Computed design of a nanobody against an archaeal UPF0147 family protein

The target was a UPF0147 family protein from Archaea; the sequence used may be one domain of it.

Target sequence: MTSVDEVITLLKEISEDPHATKNTKSKIEGIIKILSAEEELSMRLNKASHELDELASNSDIDSYTRTQLLGVVSALETVDEE

Starting nanobody, with residues numbered sequentially along the chain: QVQLQESGGGLVQPGGSLRLSCAASGFTVSEYPVGWFRQAPGKEREFVAASFGRVGETNYADSVKGRFTISTDNAKNTVYLQMNSLNSGDTAVYYCAALLRFLGLILSPSSYDYWGQGTQVTVSS

Structure prediction before any mutation:
Amino acid sequence: MTSVDEVITLLKEISEDPHATKNTKSKIEGIIKILSAEEELSMRLNKASHELDELASNSDIDSYTRTQLLGVVSALETVDEE
Amino acid sequence: QVQLQESGGGLVQPGGSLRLSCAASGFTVSEYPVGWFRQAPGKEREFVAASFGRVGETNYADSVKGRFTISTDNAKNTVYLQMNSLNSGDTAVYYCAALLRFLGLILSPSSYDYWGQGTQVTVSS
């Protein structure tokens, strides 16, 4: 059900939301690159989860963006395919 | 089978309060985003508030922040919307909705899979 492509799609939507700052958009683009890399799936998921957790804990983001990013972290725990 | 049923709407004077209830079945309200949306005549359905217990977050539209409070009673599998300091701009049909796909934008009505029938809130001026 949950795939890496679905997670990437949601991340793109979050980054284009007016609530997202330019810094947040830039970091999300980096996370998408991590998920798209030529590495083992588990490695890509672990790296992305760590980066998302750090971004979500940043005091500069609004509560809406934080909720969305934490939702993505939770979704990454259920990813089992490309 | 997933069902959502709103209750608690009615006619209230400006400055008054109402508490809406959304009784859910077929899923656990604390595990998924459950949101309240509203639609005034001739307008698009708009976000009011959402609870996402799994990640410990609640969100409110700017127009209701400080006046409305979303909460849950897990024993009754019910989500509440406490509405205080109501004004005429709050007049609308209020809908409860659940996002069971997990992957969607919690402020967007199009992300939500399941909807209640709606309950009318009317604030008389």

Every structure and every binding outcome reported here was computed, and none was measured.

For binding to the target, R54->I together with F102->N was predicted to be detrimental. In the starting design, R54 in CDR2 hydrogen-bonded to target S74, and F102 in CDR3 packed against target S74 and A75. With both mutations the model gave no reliable placement of the nanobody, so the new contacts could not be read. Isoleucine cannot hydrogen-bond through its side chain and asparagine is not aromatic, which may account for the loss, though the two effects were not separated. The starting design remained the current lead.

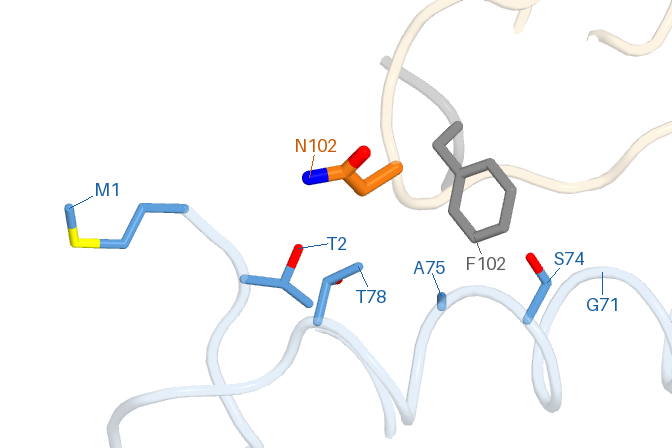
Close-up of F102->N, with the old side chain in gray, the new one in orange and target residues, including S74 and A75, in blue. Throughout, dashed lines are the polar contacts of just the one model drawn; a bond that most other predictions lack is treated as absent in the text.

The predicted outcome of L103->E with I106->T for engagement of the target was a loss. Both positions lie in CDR3. L103 had packed on target E6 and A75, while I106 had packed on target Y64, T67 and Q68 and hydrogen-bonded to Q68 through its own backbone. The variant's pose was too uncertain to show what replaced these contacts. One plausible factor is that E103 would bring a negative charge close to target E6, but the pair was tested together. The lead did not change.

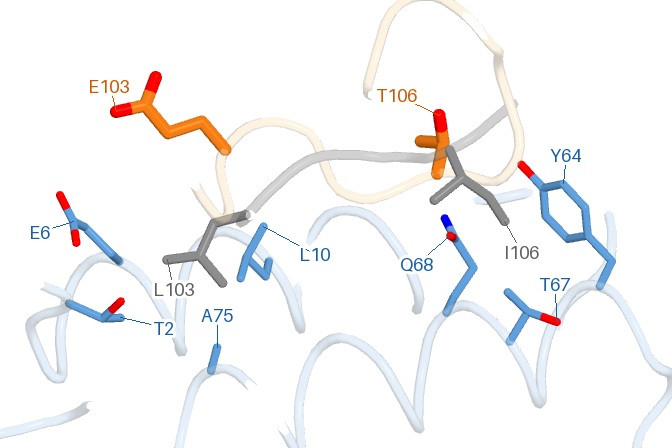
Close-up of L103->E and I106->T, with target residues including E6, Y64, T67, Q68 and A75.

The next variant to consider carried E57->T. It was predicted to hurt binding. In the current lead, E57 in CDR2 formed a salt bridge with target R66, hydrogen-bonded to target T67 and packed on T67 and L70. No dependable interface was modelled for T57. Threonine is polar but uncharged, so the likeliest cost is the charge pairing with R66. The starting design was kept.

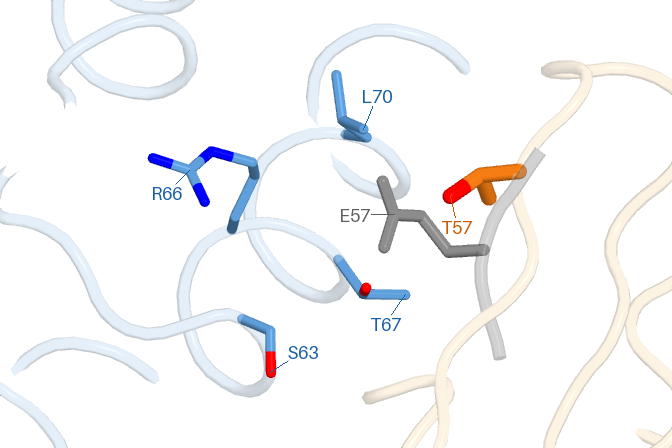
Close-up of E57->T, with target residues S63, R66, T67 and L70.

V55->S combined with F102->D appeared, by prediction, detrimental to binding. V55, in CDR2, had packed on target L70, and F102 on target S74 and A75. The model could not place this variant with confidence. Both mutations put a polar side chain where a nonpolar one had packed, which probably weakened the interface, but the result does not show which mattered more. The lead stayed as it was.

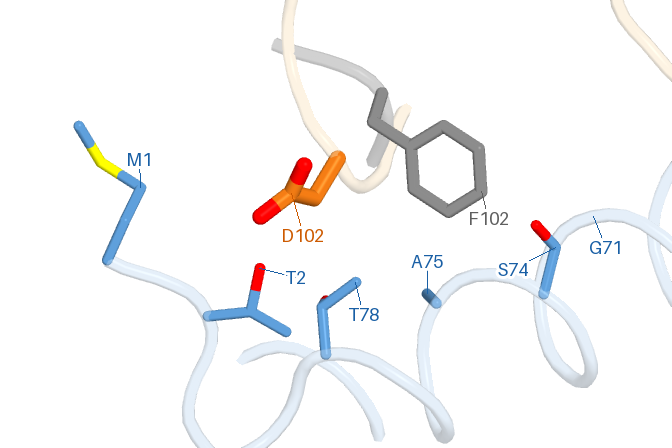
Close-up of F102->D, the variant laid onto the earlier design's pose, with target residues including M1, T2, S74 and A75.

For binding to the target, E57->V was predicted to be detrimental. The residue it replaced had paired its negative charge with target R66 and hydrogen-bonded to target T67. Again the modelled complex was too unsettled for V57's contacts to be trusted. Valine has neither charge nor hydrogen-bonding ability in its side chain. Since threonine had also failed here in the predictions, the missing negative charge is the simplest shared explanation. The starting design was still the lead.

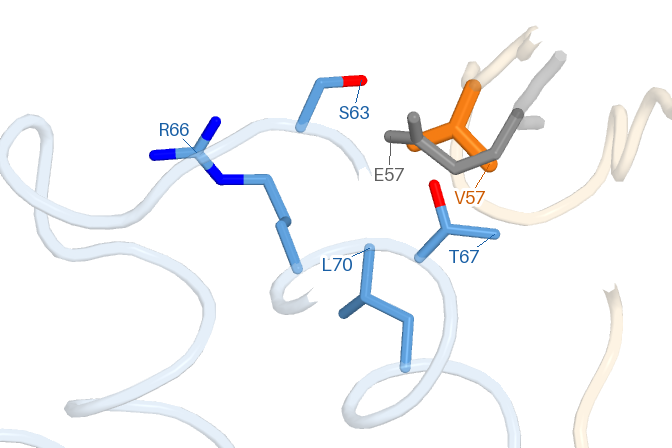
Close-up of E57->V, with target residues S63, R66, T67 and L70.

The predicted outcome of I106->T for engagement of the target was a loss. This variant tested the CDR3 mutation without L103->E. I106 had packed on target Y64, T67 and Q68, with its backbone hydrogen-bonded to Q68. No trustworthy pose emerged for T106. Threonine is smaller and more polar than isoleucine, so weaker nonpolar packing is a reasonable inference. The lead was retained.

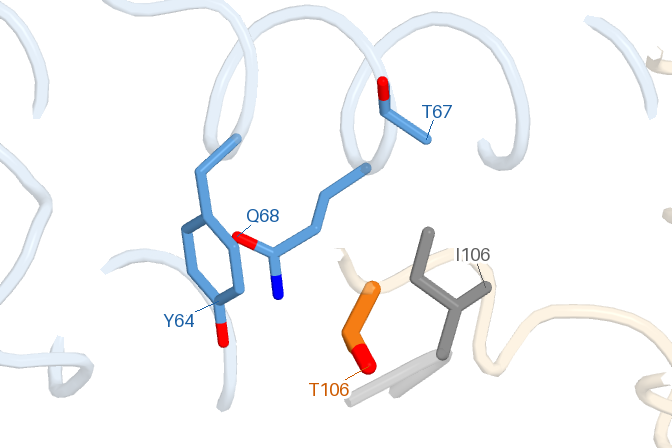
Close-up of I106->T, with target residues Y64, T67 and Q68.

Next came N59->A with L105->S. The variant was predicted to hurt binding. N59 in CDR2 had hydrogen-bonded to the side chains of target S63 and T67 and to the backbone of Y64, and had packed on Y64. L105 in CDR3 had packed on target L10, E13 and I14. The model left the new interface unresolved. Alanine removes the hydrogen-bonding group and serine removes most of the nonpolar bulk; either could have contributed. The starting design continued as the lead.

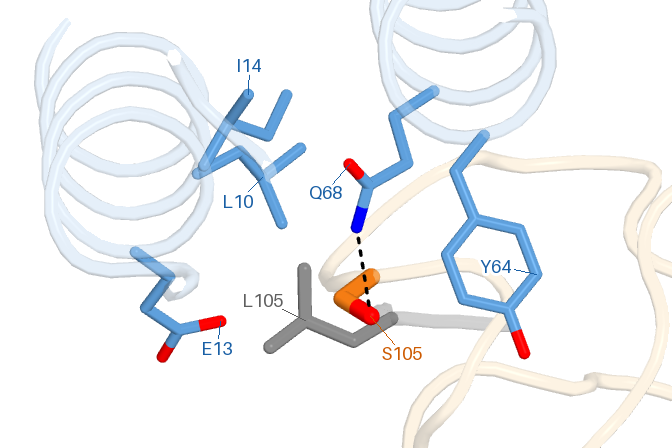
Close-up of L105->S, with target residues L10, E13, I14, Y64 and Q68.

G53->S appeared, by prediction, strongly beneficial to binding. Neither G53 nor S53, in CDR2, had a steady contact with the target. The differences appeared elsewhere: F52 packed on target G71, R101 formed a salt bridge with target E6, and L103 packed on target T2, while L105 no longer packed on L10. These contacts accompanied the large gain, but they do not show how a serine at position 53 produced it. This variant became the current lead.

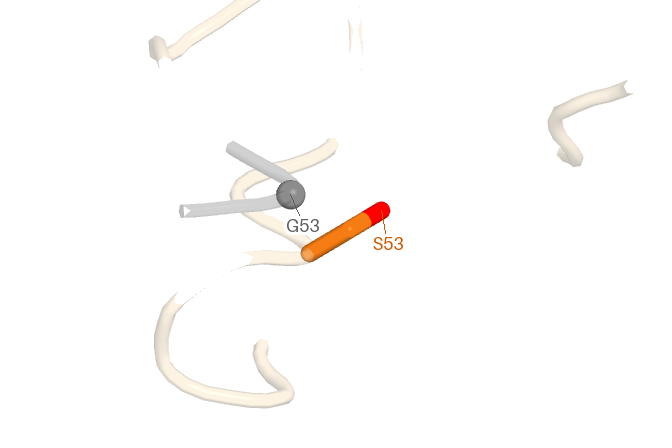
Close-up of G53->S, with no target residue close enough to be drawn.

For binding to the target, L107->Y together with S111->G was predicted to be beneficial. Both positions are in CDR3. Residue 107 packed on target Y64 before and after the change, and residue 111 had no steady target contact in either form. Elsewhere, R54 gained a hydrogen bond to target S74, while E57 lost its packing on L70 and N59 lost its hydrogen bond to the backbone of Y64. This mixed picture does not explain the improvement or divide it between the mutations. Both were carried forward in the new lead.

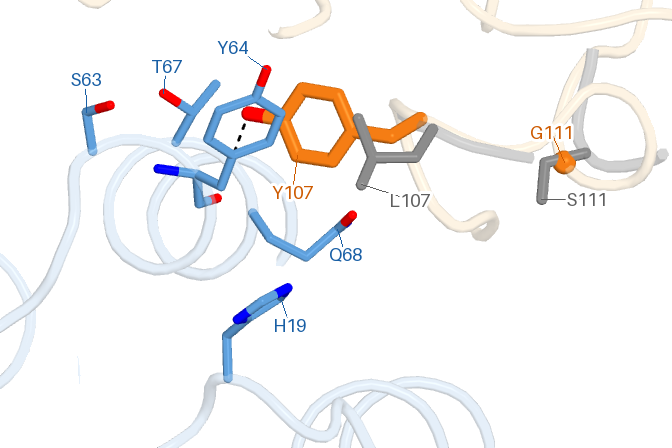
Close-up of L107->Y and S111->G, with target residues including Y64, T67 and Q68.

The predicted outcome of F102->K for engagement of the target was a large loss. F102 had packed on target S74 and A75 in the current lead, whereas K102 came without a confident placement. Lysine replaces an aromatic ring with a flexible, positively charged chain, a poor substitute for nonpolar packing and a likely reason for the decline. The lead was unchanged.

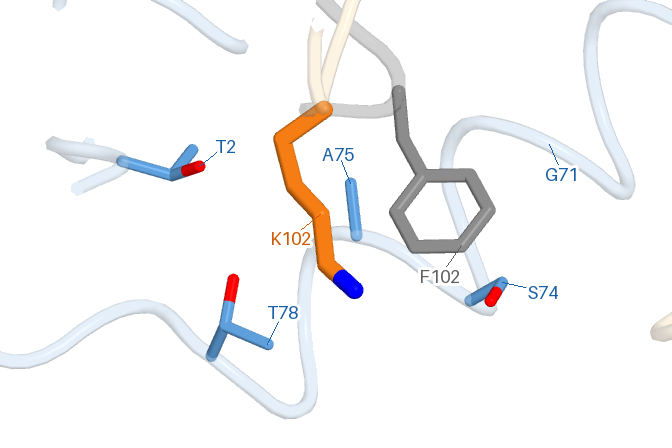
Close-up of F102->K, with target residues including S74 and A75.

The following variant carried L105->P. It was predicted to hurt binding severely. L105 had packed on target E13, I14 and Q68, but the model offered no firm interface for P105. Proline is nonpolar, so polarity cannot be the problem; its shorter, more rigid side chain may not fill the space that leucine did. The lead from the L107->Y and S111->G variant was kept.

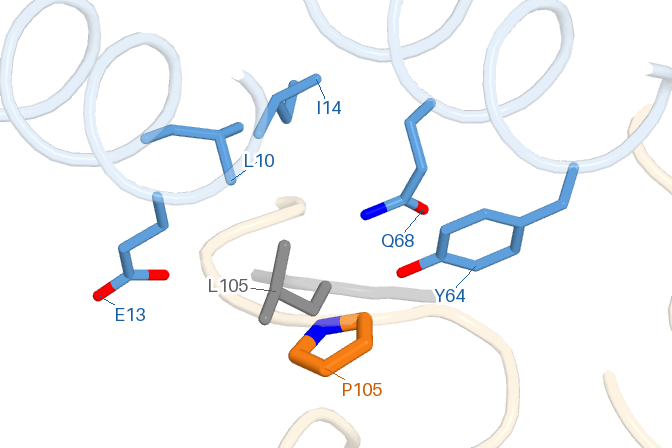
Close-up of L105->P, with target residues L10, E13, I14, Y64 and Q68.

L103->Y combined with L105->E appeared, by prediction, strongly detrimental to binding. L103 had packed on target T2 and E6, and L105 on target E13, I14 and Q68. The replacement contacts could not be established from the model. E105 would place a negative charge near target E13, a plausible source of repulsion, but the contribution of Y103 remains unknown. Neither mutation was carried forward.

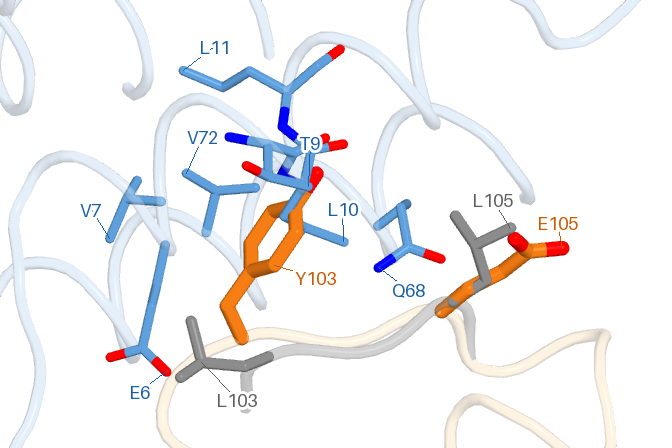
Close-up of L103->Y and L105->E, the variant laid onto the earlier design's pose, with target residues including E6, L10 and Q68.

For binding to the target, V55->M was predicted to be strongly detrimental. V55 had packed on target L70, and the modelled position of M55 was not reliable enough to compare. Methionine is also nonpolar, so hydrophobic character alone was evidently not sufficient in the prediction. Its longer, more flexible side chain may fit this site less well. The lead kept V55.

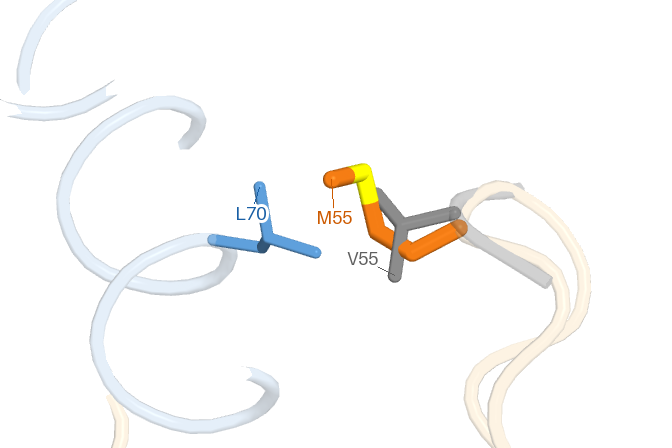
Close-up of V55->M, the variant laid onto the earlier design's pose, with target residue L70.

The predicted outcome of Y107->N for engagement of the target was an improvement. Both side chains packed on target Y64, so the listed contact did not distinguish them. Asparagine is smaller and more polar than tyrosine, and the site may favor that polarity over aromatic bulk. N107 replaced Y107 in the current lead.

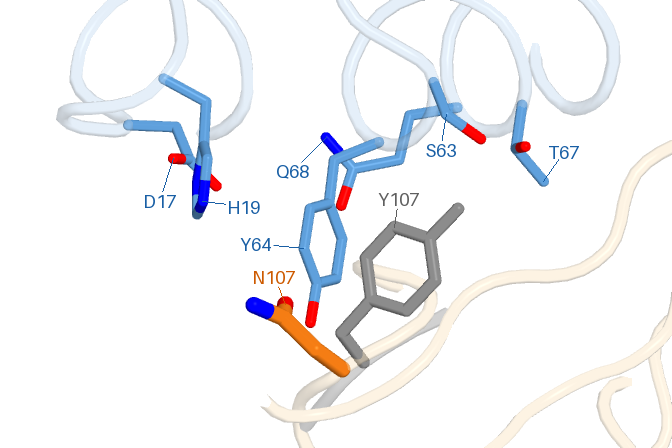
Close-up of Y107->N, with target residues including S63, Y64, T67 and Q68.

The next variant returned to L105->P, now with N107 in place. It was predicted to hurt binding severely. L105 had packed on target E13, I14 and Q68; P105 made only marginal contact with target Y64 and Q68. F47 also lost its packing on Y64, N59 its hydrogen bond to S63, and R101 its hydrogen bond to the backbone of M1. New packing by F52 on G71, E57 on L70 and L103 on L10 did not offset the decline. Proline's smaller side chain probably could not replace leucine's packing. The lead was retained.

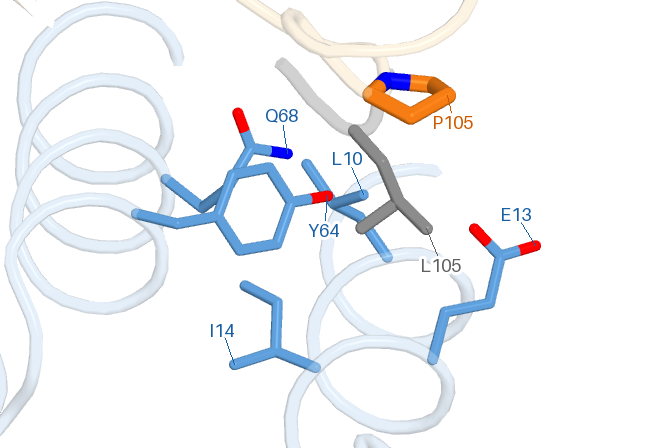
Close-up of L105->P, with target residues L10, E13, I14, Y64 and Q68.

T58->A appeared, by prediction, strongly detrimental to binding. In the current lead, T58 in CDR2 hydrogen-bonded to target S63 through its backbone, not its side chain. No confident pose was available for A58. Because alanine still has the backbone groups, the recorded contact does not explain why the loss was so large. T58 was kept.

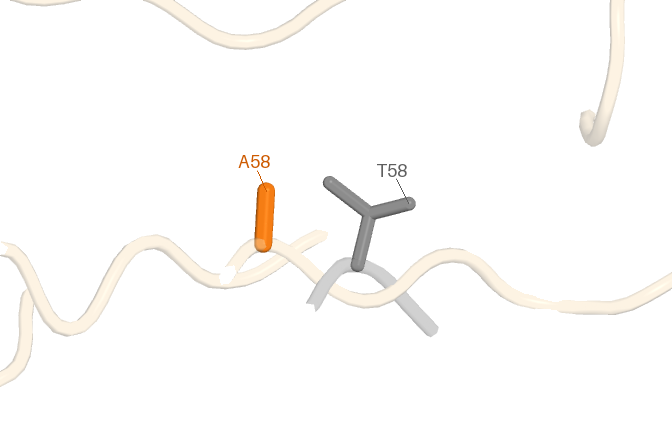
Close-up of T58->A, with no target residue close enough to be drawn.

The overall best design was therefore the one that combined G53->S, L107->N and S111->G relative to the start, and it was predicted to bind far better than the starting design.

Final nanobody sequence: QVQLQESGGGLVQPGGSLRLSCAASGFTVSEYPVGWFRQAPGKEREFVAASFSRVGETNYADSVKGRFTISTDNAKNTVYLQMNSLNSGDTAVYYCAALLRFLGLINSPSGYDYWGQGTQVTVSS

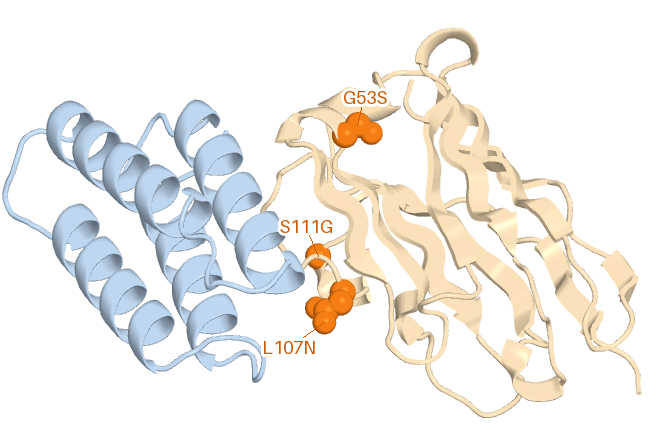
The whole final complex, with the target in pale blue, the binder in pale orange and the side chains that differ from the start as orange spheres.

The predictions favor a binder that meets this target with a nonpolar CDR3 surface and a polar, partly charged CDR2. In CDR3, F102 should stay aromatic against target S74 and A75; lysine failed there alone, and asparagine and aspartate failed in pairs. I106 should stay nonpolar against Y64, T67 and Q68. L105 needs leucine's packing against E13, I14 and Q68: proline failed twice, while serine and glutamate failed only alongside other mutations. L103 packs on T2 and E6, but its replacements were never tested alone. An acidic residue at 103 or 105 is best avoided, given the nearby E6 and E13, though that advice also rests on paired mutations.

In CDR2, position 57 needs a negative charge to face target R66, and position 55 favors compact valine against L70 over longer methionine. T58 should be kept, although the reason is unclear. N59 and R54 supply hydrogen bonds, to S63 and T67 and to S74 respectively, but their individual importance was not isolated. R101 in CDR3 adds a salt bridge with E6 and is worth preserving. Serine at 53 was strongly favored without touching the target, and asparagine at 107 was favored over tyrosine beside Y64. Glycine at 111 was tested only together with L107->Y, so its own value remains open.